Scientist: The target is a toluene tolerance protein from Desulfobacterales, and the site lies mostly across its beta strands.

The target sequence is MLLGFSAVLAETRPPMQTVKERIDQIITVLNDPQYHAPAKKEAQRDKIWEIASPMFDFMEISRRTVGSNWEKFTEEEKERFTAIFTRFLGNSYIDKMQGEYHNEQIVYVKELVREPQALVQTRLVREGAGMPIDYRMKLEDGEWKIYDILVENGVSIVQNYRVQFQSILQKEPPSHLIKRLEDKLKA

The starting helical minibinder is MSLDKMIAKLRKLVKKYGLPKKEIEKFIKKLKDVTAKAFLNINGNDKEYKKEIIKEALEVKKTLFRIKKYFKKNKKLFKRFLKFINYLLNMAKQ

Structure prediction before any mutation:
């Protein structure tokens, strides 16, 4: 039996409620005047990351983006890849949120549950029809976690990276892919 | 064009030309339902769920052709819905 109050709530919480709680907090941080100054943007990024990162299963995201080549990774390479890819994704998407958020509203449309998987459909609404953002989720250890994001008409972020990584891994070992990602983070 | 934008255009046609709202909203609901199932199961290994999704998408496609007459004033929109349903079918067959 889980002893913590938070663990009990997570075990019973629907996928949409899990997503909504975290996204509403991120929006609050994006709107918070204490972060408006340019010098405060790194602190804002760190706060957004703190809220967002528990939503995701980054090992599952990594496994799915690598695909069948995942079996070629040593356990150390899986850990290194996951750590590097997680930072790459976080940097890419939080910077985009900070630069592009302009008071859009998030509409939580519906959820579809077929355990252990779920889809949570949302809309990012800016003047008129919204931009769909759908979260593919998996139930693991009593918690719903995101393993893929679909944009527009079901364009999978994981599938897009999978195509790129499979192309590289046909010619290069896992260590070379990891090095490429490390180099992108230093640029 | 996103599905949301296509649906918005179809609802404008319903209002402008007095089309049968109940019948068209039923089509919209079925299309949205099968779209969610297809998105949930992207690259999935559940063969029975794939068959269910394909069957439902084909039924929505048949319904689209039954309501084709309501697209007289925007035939391009009919083609966009057809293209989207075929996209779902291809996705589900993967």
């Amino acid at each position: 039996m889980l002893l913590g109050f938070s663990a009990v709530l997570a075990e019973t919480r629907p996928p949409m409620q899990t997503v909504k709680e975290r996204i509403d907090q991120i929006i609050t941080v994006l709107n918070d005047p204490q972060y408006h100054a340019p010098a405060k943007k790194e602190a804002q990024r760190d706060k957004i990351w703190e809220i967002a990162s528990p939503m995701f299963d980054f090992m599952e995201i990594s496994r799915r983006t690598v695909g069948s080549n995942w079996e070629k990774f040593t356990e150390e390479e899986k850990e290194r890849f996951t750590a590097i890819f997680t930072r790459f994704l976080g940097n890419s998407y939080i910077d985009k949120m900070q630069g592009e958020y302009h008071n859009e509203q998030i509409v939580y449309v519906k959820e579809l549950v077929r355990e252990p998987q779920a889809l949570v459909q949302t809309r990012l609404v800016r003047e008129g029809a919204g931009m769909p953002i759908d979260y593919r989720m998996k139930l693991e250890d009593g918690e719903w976690k995101i393993y893929d994001i679909l944009v527009e008409n079901g364009v999978s972020i994981v599938q897009n990276y999978r195509v790129q990584f499979q192309s590289i891994l046909q010619k290069e070992p896992p260590s070379h892919l990891i090095k490429r990602l490390e180099d992108k983070l230093k640029a | 064009m996103s599905l949301d934008k296509m649906i918005a255009k179809l609802r404008k046609l319903v209002k402008k030309y007095g089309l049968p709202k109940k019948e068209i909203e039923k089509f919209i609901k079925k299309l949205k339902d099968v779209t969610a199932k297809a998105f949930l199961n992207i690259n999935g290994n559940d063969k029975e769920y794939k068959k269910e999704i394909i069957k439902e998408a084909l039924e929505v496609k048949k319904t689209l052709f039954r309501i084709k007459k309501y697209f007289k004033k925007n035939k391009k929109l009919f083609k966009r819905f057809l293209k989207f349903i075929n996209y779902l079918l291809n996705m589900a067959k993967q």

How is each edit to the binder judged?

Colleague: Each candidate is compared with the template, the best design so far. All structures and outcomes are computed, with nothing measured in a lab.

Scientist: What does D to E at position 33, in helix 2, do?

Colleague: Predicted affinity is about the same, so the template stays. D33 forms a salt bridge with target K110, while the longer glutamate finds no lasting partner. That bridge appears dispensable.

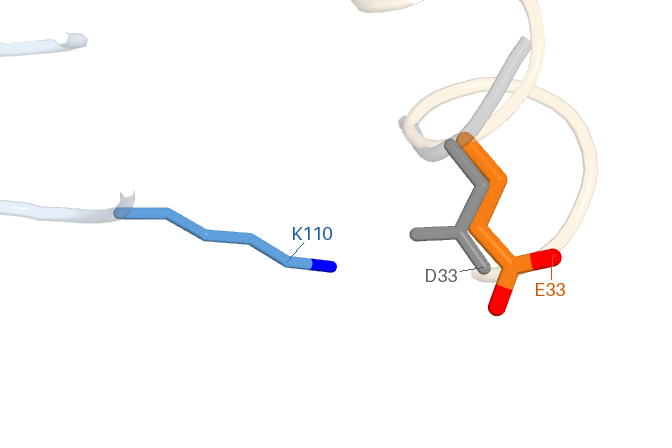
D to E at position 33 beside target K110, with the old side chain gray, the new orange and target residues blue. The close-ups each come from a single predicted structure, whose polar contacts are dashed; the text counts only contacts that most of the models share.

Scientist: And D to Y at position 4, in helix 1?

Colleague: Expected affinity hardly changes, and D4 stays. Tyrosine still rests against target R123 but loses the salt bridge, while binder S2 gains contact with target P132. These changes may offset each other.

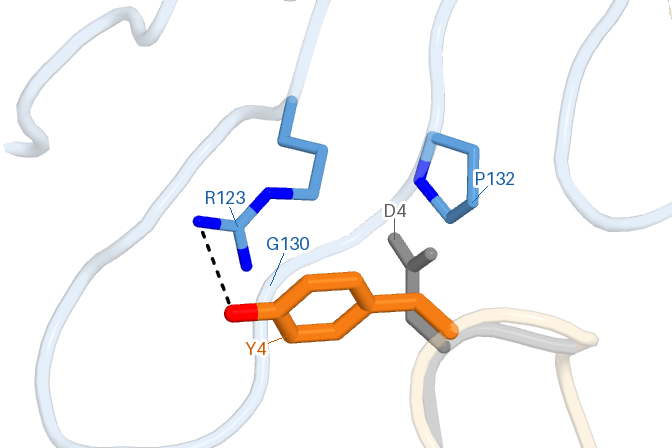
D to Y at position 4, near target R123, G130 and P132.

Scientist: What about D to G at position 4, K to R at 37 and L to I at 40?

Colleague: Predicted affinity is far lower, with no reliable placement of the binder. In the template, K37 touches target L112, and L40 nestles among target L112, Q117, A118 and L119. Isoleucine branches nearer the backbone and may fit poorly, but glycine could also loosen helix 1.

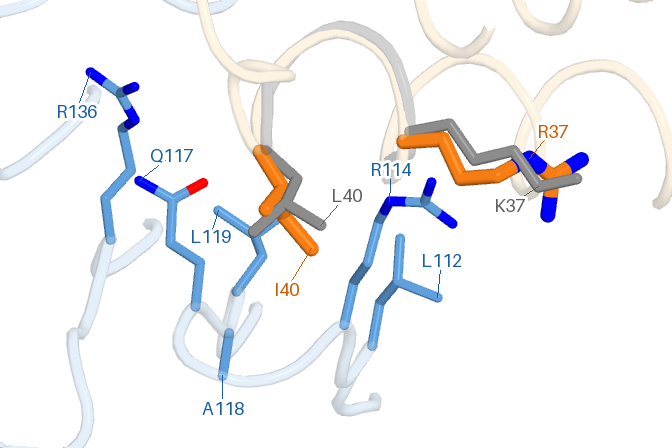
L to I at position 40 and K to R at 37, overlaid on the template's pose near target L112 and L119.

Scientist: Take S to G at position 2, D to E at 33 and L to V at 40.

Colleague: This is expected to reduce affinity sharply, and no dependable complex emerges. S2 only grazes target N153, and E33 is tolerated alone, so suspicion falls on valine being too short for leucine's place, though that edit isn't isolated.

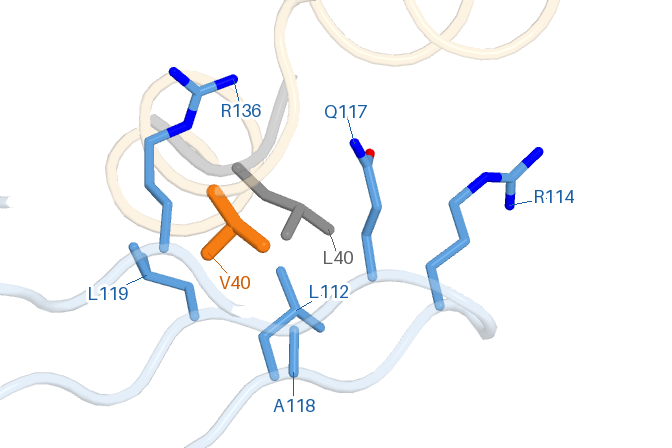
L to V at position 40, overlaid on the template's pose near target L112, Q117 and L119.

Scientist: How does F to Y at position 39, in helix 2, fare?

Colleague: Predicted affinity is higher, and this becomes the template. The ring still lies against target L119, L150, N153 and G154, and the added hydroxyl hydrogen bonds to the backbone of the last two. It plausibly anchors the ring without sacrificing hydrophobic contact.

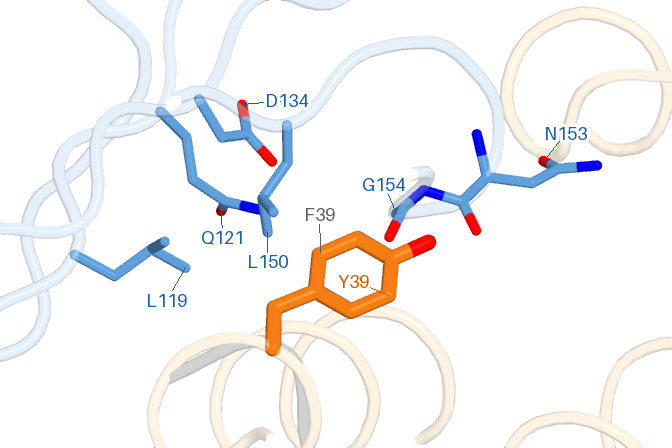
F to Y at position 39, among target L119, L150, N153 and G154.

Scientist: Then Y to F at position 39, I to V at 42 and F to I at 84?

Colleague: Expected affinity falls steeply, leaving the binder's position uncertain. Besides removing the hydroxyl, this shrinks loop residue I42, which contacts target R136 and L150, and helix 4's F84, which contacts target N153. The losses may compound.

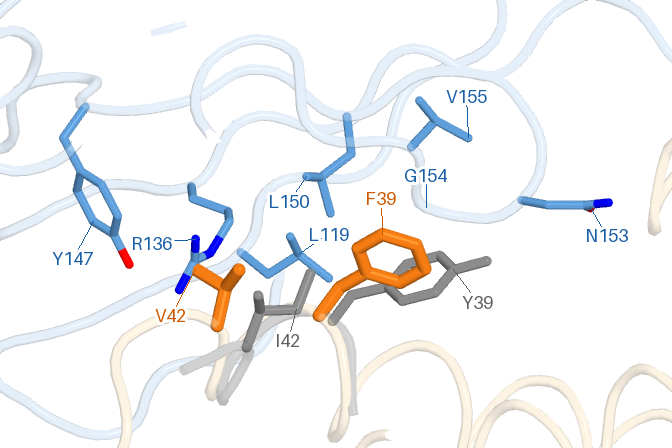
Y to F at position 39 and I to V at 42, overlaid on the template's pose near target R136, L150 and G154.

Scientist: What of I to N at position 42 with Y to M at 49, in helix 3?

Colleague: Predicted affinity is lower. N42 keeps the backbone hydrogen bond to target R136 but loses isoleucine's packing against that residue and target L150, a possible cause. M49 touches target R114 as tyrosine does, and a new salt bridge from binder E52 to that arginine apparently doesn't compensate.

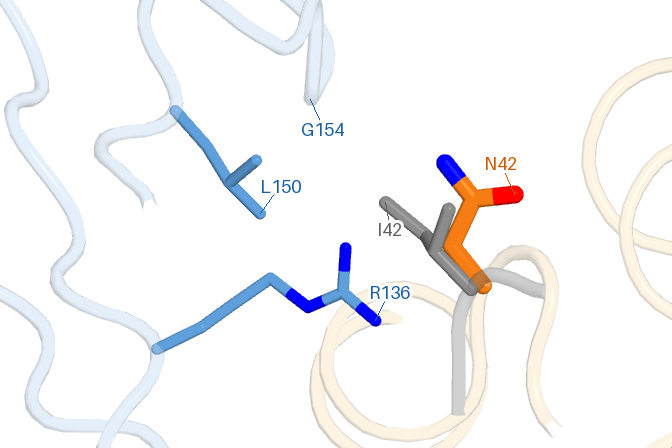
I to N at position 42, near target R136, L150 and G154.

Scientist: Consider Y to W at position 39, L to F at 40 and D to H at 46.

Colleague: These are expected to reduce affinity greatly, and the binder has no convincing placement. Larger rings may crowd the patch around target L119, while histidine removes the charge that pairs loop residue D46 with target R114.

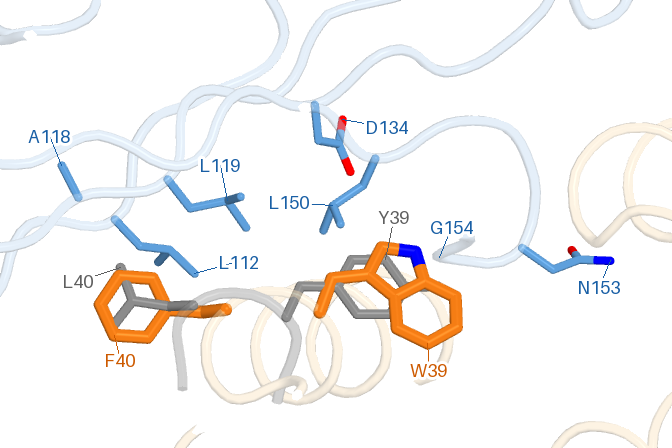
L to F at position 40 and Y to W at 39, near target L112, L119 and L150.

Scientist: And N to K at position 41 with D to E at 46?

Colleague: Predicted affinity is much lower, without a trustworthy complex. N41, in helix 2, brushes target R136, which could repel lysine. Glutamate keeps D46's charge but may misalign the bridge to target R114. Either could be responsible.

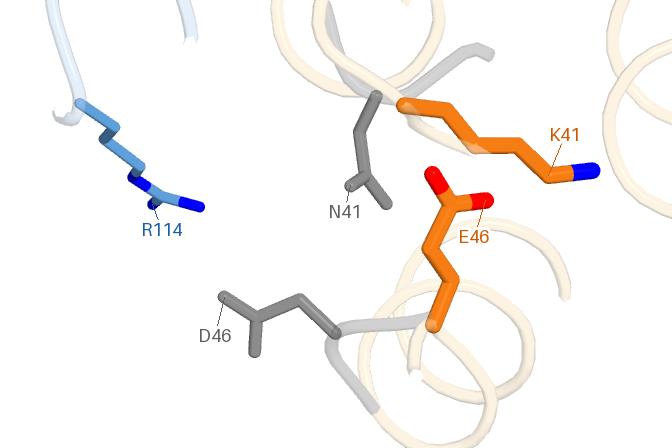
N to K at position 41 and D to E at 46, with target R114.

Scientist: What happens with S to G at position 2 and A to M at 36?

Colleague: The pair is expected to enhance affinity, and both enter the template. In helix 2, A36 scarcely reaches the strands, whereas methionine lies across target K110, E111, L112, L119 and Q121. Position 2 remains peripheral, and binder F84 loses contact with target N153. Filling space with a flexible, nonpolar chain likely explains the gain, though M36 isn't assessed alone.

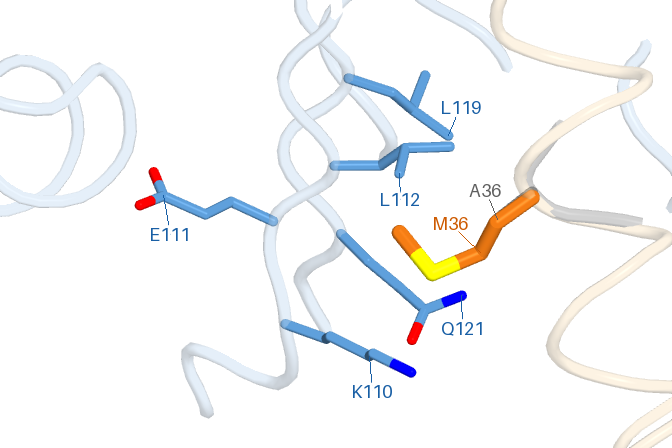
A to M at position 36, with target K110, E111, L112, L119 and Q121.

Scientist: How about L to M at position 40, I to G at 42 and D to S at 46?

Colleague: Predicted affinity drops a long way, and no clear binding arrangement remains. The edits reshape the contact with target L112 and L119, delete the side chain against target L150, and remove the charge facing target R114. Their effects can't be separated.

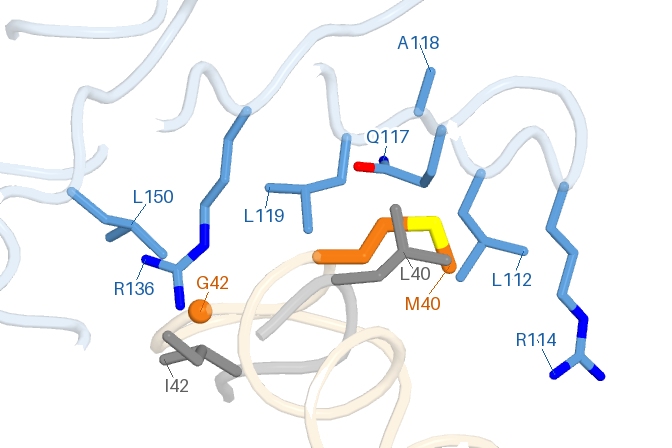
L to M at position 40 and I to G at 42, near target L112, L119, R136 and L150.

Scientist: And K to R at position 30, in helix 2, with I to Q at 42?

Colleague: Expected affinity is far lower, with no reliable complex. K30 has no persistent target contact, and glutamine might disturb I42's packing against target R136 and L150, but the contacts don't establish a cause.

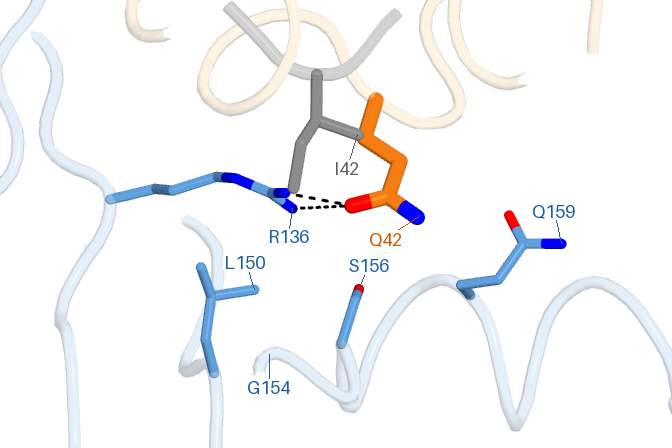
I to Q at position 42, near target R136, L150 and G154.

Scientist: What does N to Q at position 41 do alone?

Colleague: It lowers predicted affinity. Where asparagine skims target R136, glutamine hydrogen bonds to target Q117, but binder L40 loses contact with target R114. The new bond may come at the expense of neighbouring fit.

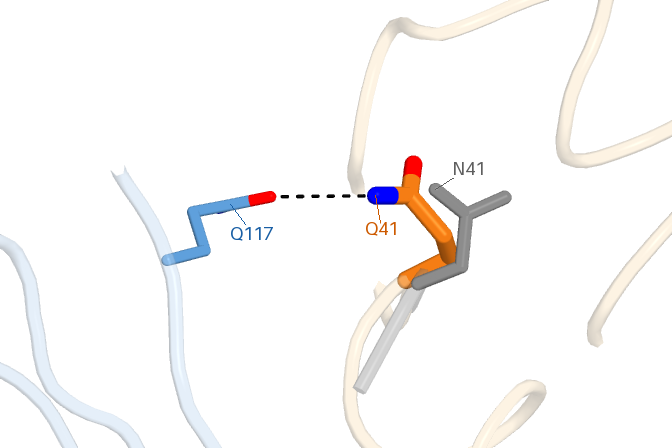
N to Q at position 41, beside target Q117.

Scientist: Take Y to F at position 39, D to N at 46 and M to Q at 91.

Colleague: A large loss of affinity is predicted, and the docking is uncertain. Y39's hydroxyl can no longer bond to target G154, and neutral asparagine cannot form a salt bridge with target R114. Helix 4's M91 only grazes target N153, so it seems less involved.

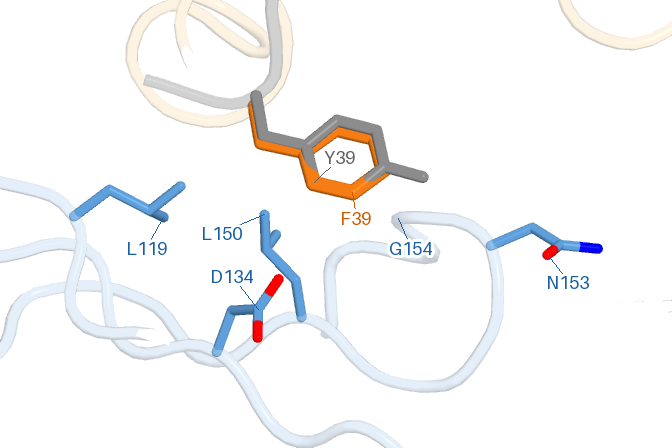
Y to F at position 39, near target L119, L150, N153 and G154.

Scientist: What about K to N at position 37 with Y to F at 39?

Colleague: Predicted affinity is again far lower, with no settled placement. The hydroxyl goes, and asparagine, shorter than lysine and less suited to helices, may give up the contact with target L112.

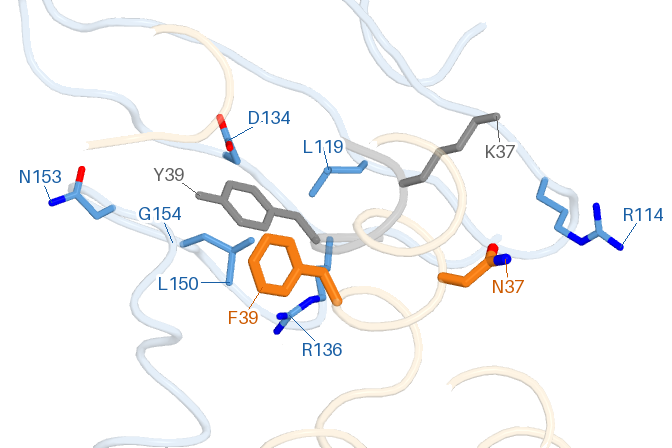
Y to F at position 39 and K to N at 37, with target R114, L119, L150 and G154.

Scientist: And D to E at position 33, I to Q at 42 and N to D at 43?

Colleague: Together they are expected to enhance affinity, and all are kept. Loop residue N43 only brushes target Q159 and R162, whereas D43 forms salt bridges with target R64 and R136. Q42 trades isoleucine's contacts for a hydrogen bond to target G154's backbone. E33 loses the bridge to target K110, and L40 its contact with target R114. Since Q42 also appears in a much poorer candidate, its value may depend on D43, but neither is isolated.

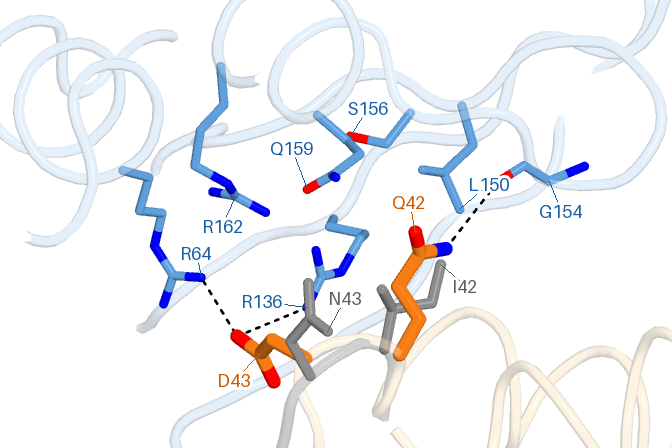
I to Q at position 42 and N to D at 43, near target R64, R136 and G154.

Scientist: Which design is best overall?

Colleague: That last candidate, with predicted affinity far above the start and a confidently modelled interface. It carries G2, E33, M36, Y39, Q42 and D43.

Its sequence is MGLDKMIAKLRKLVKKYGLPKKEIEKFIKKLKEVTMKAYLNQDGNDKEYKKEIIKEALEVKKTLFRIKKYFKKNKKLFKRFLKFINYLLNMAKQ

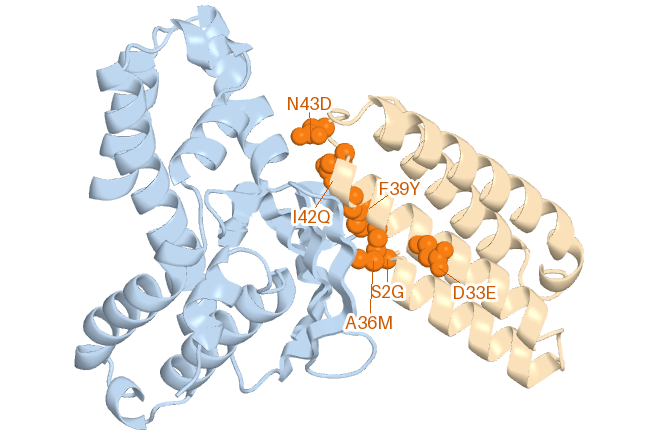
The final complex, with the target pale blue, the binder pale orange and side chains that differ from the start as orange spheres.

Scientist: So what does this target want from a binder?

Colleague: The predictions favor a helix laying nonpolar side chains over target L112, L119 and L150: a long methionine at 36, a tyrosine at 39 whose hydroxyl reaches the target backbone, and leucine at 40, with K37 alongside. In the following loop they favor aspartates at 43 and 46, facing target R64, R136 and R114. Position 42 suits isoleucine, or glutamine in company with D43. Around this core, binder D4, Y49 and Y87 meet target R123, R114 and N153 respectively, though the salt bridges from positions 4 and 33 appear optional.

The predictions disfavor lengthening N41, and combinations that replace Y39, L40 or D46. Those combinations include even conservative swaps, although they cannot show how much each edit costs alone.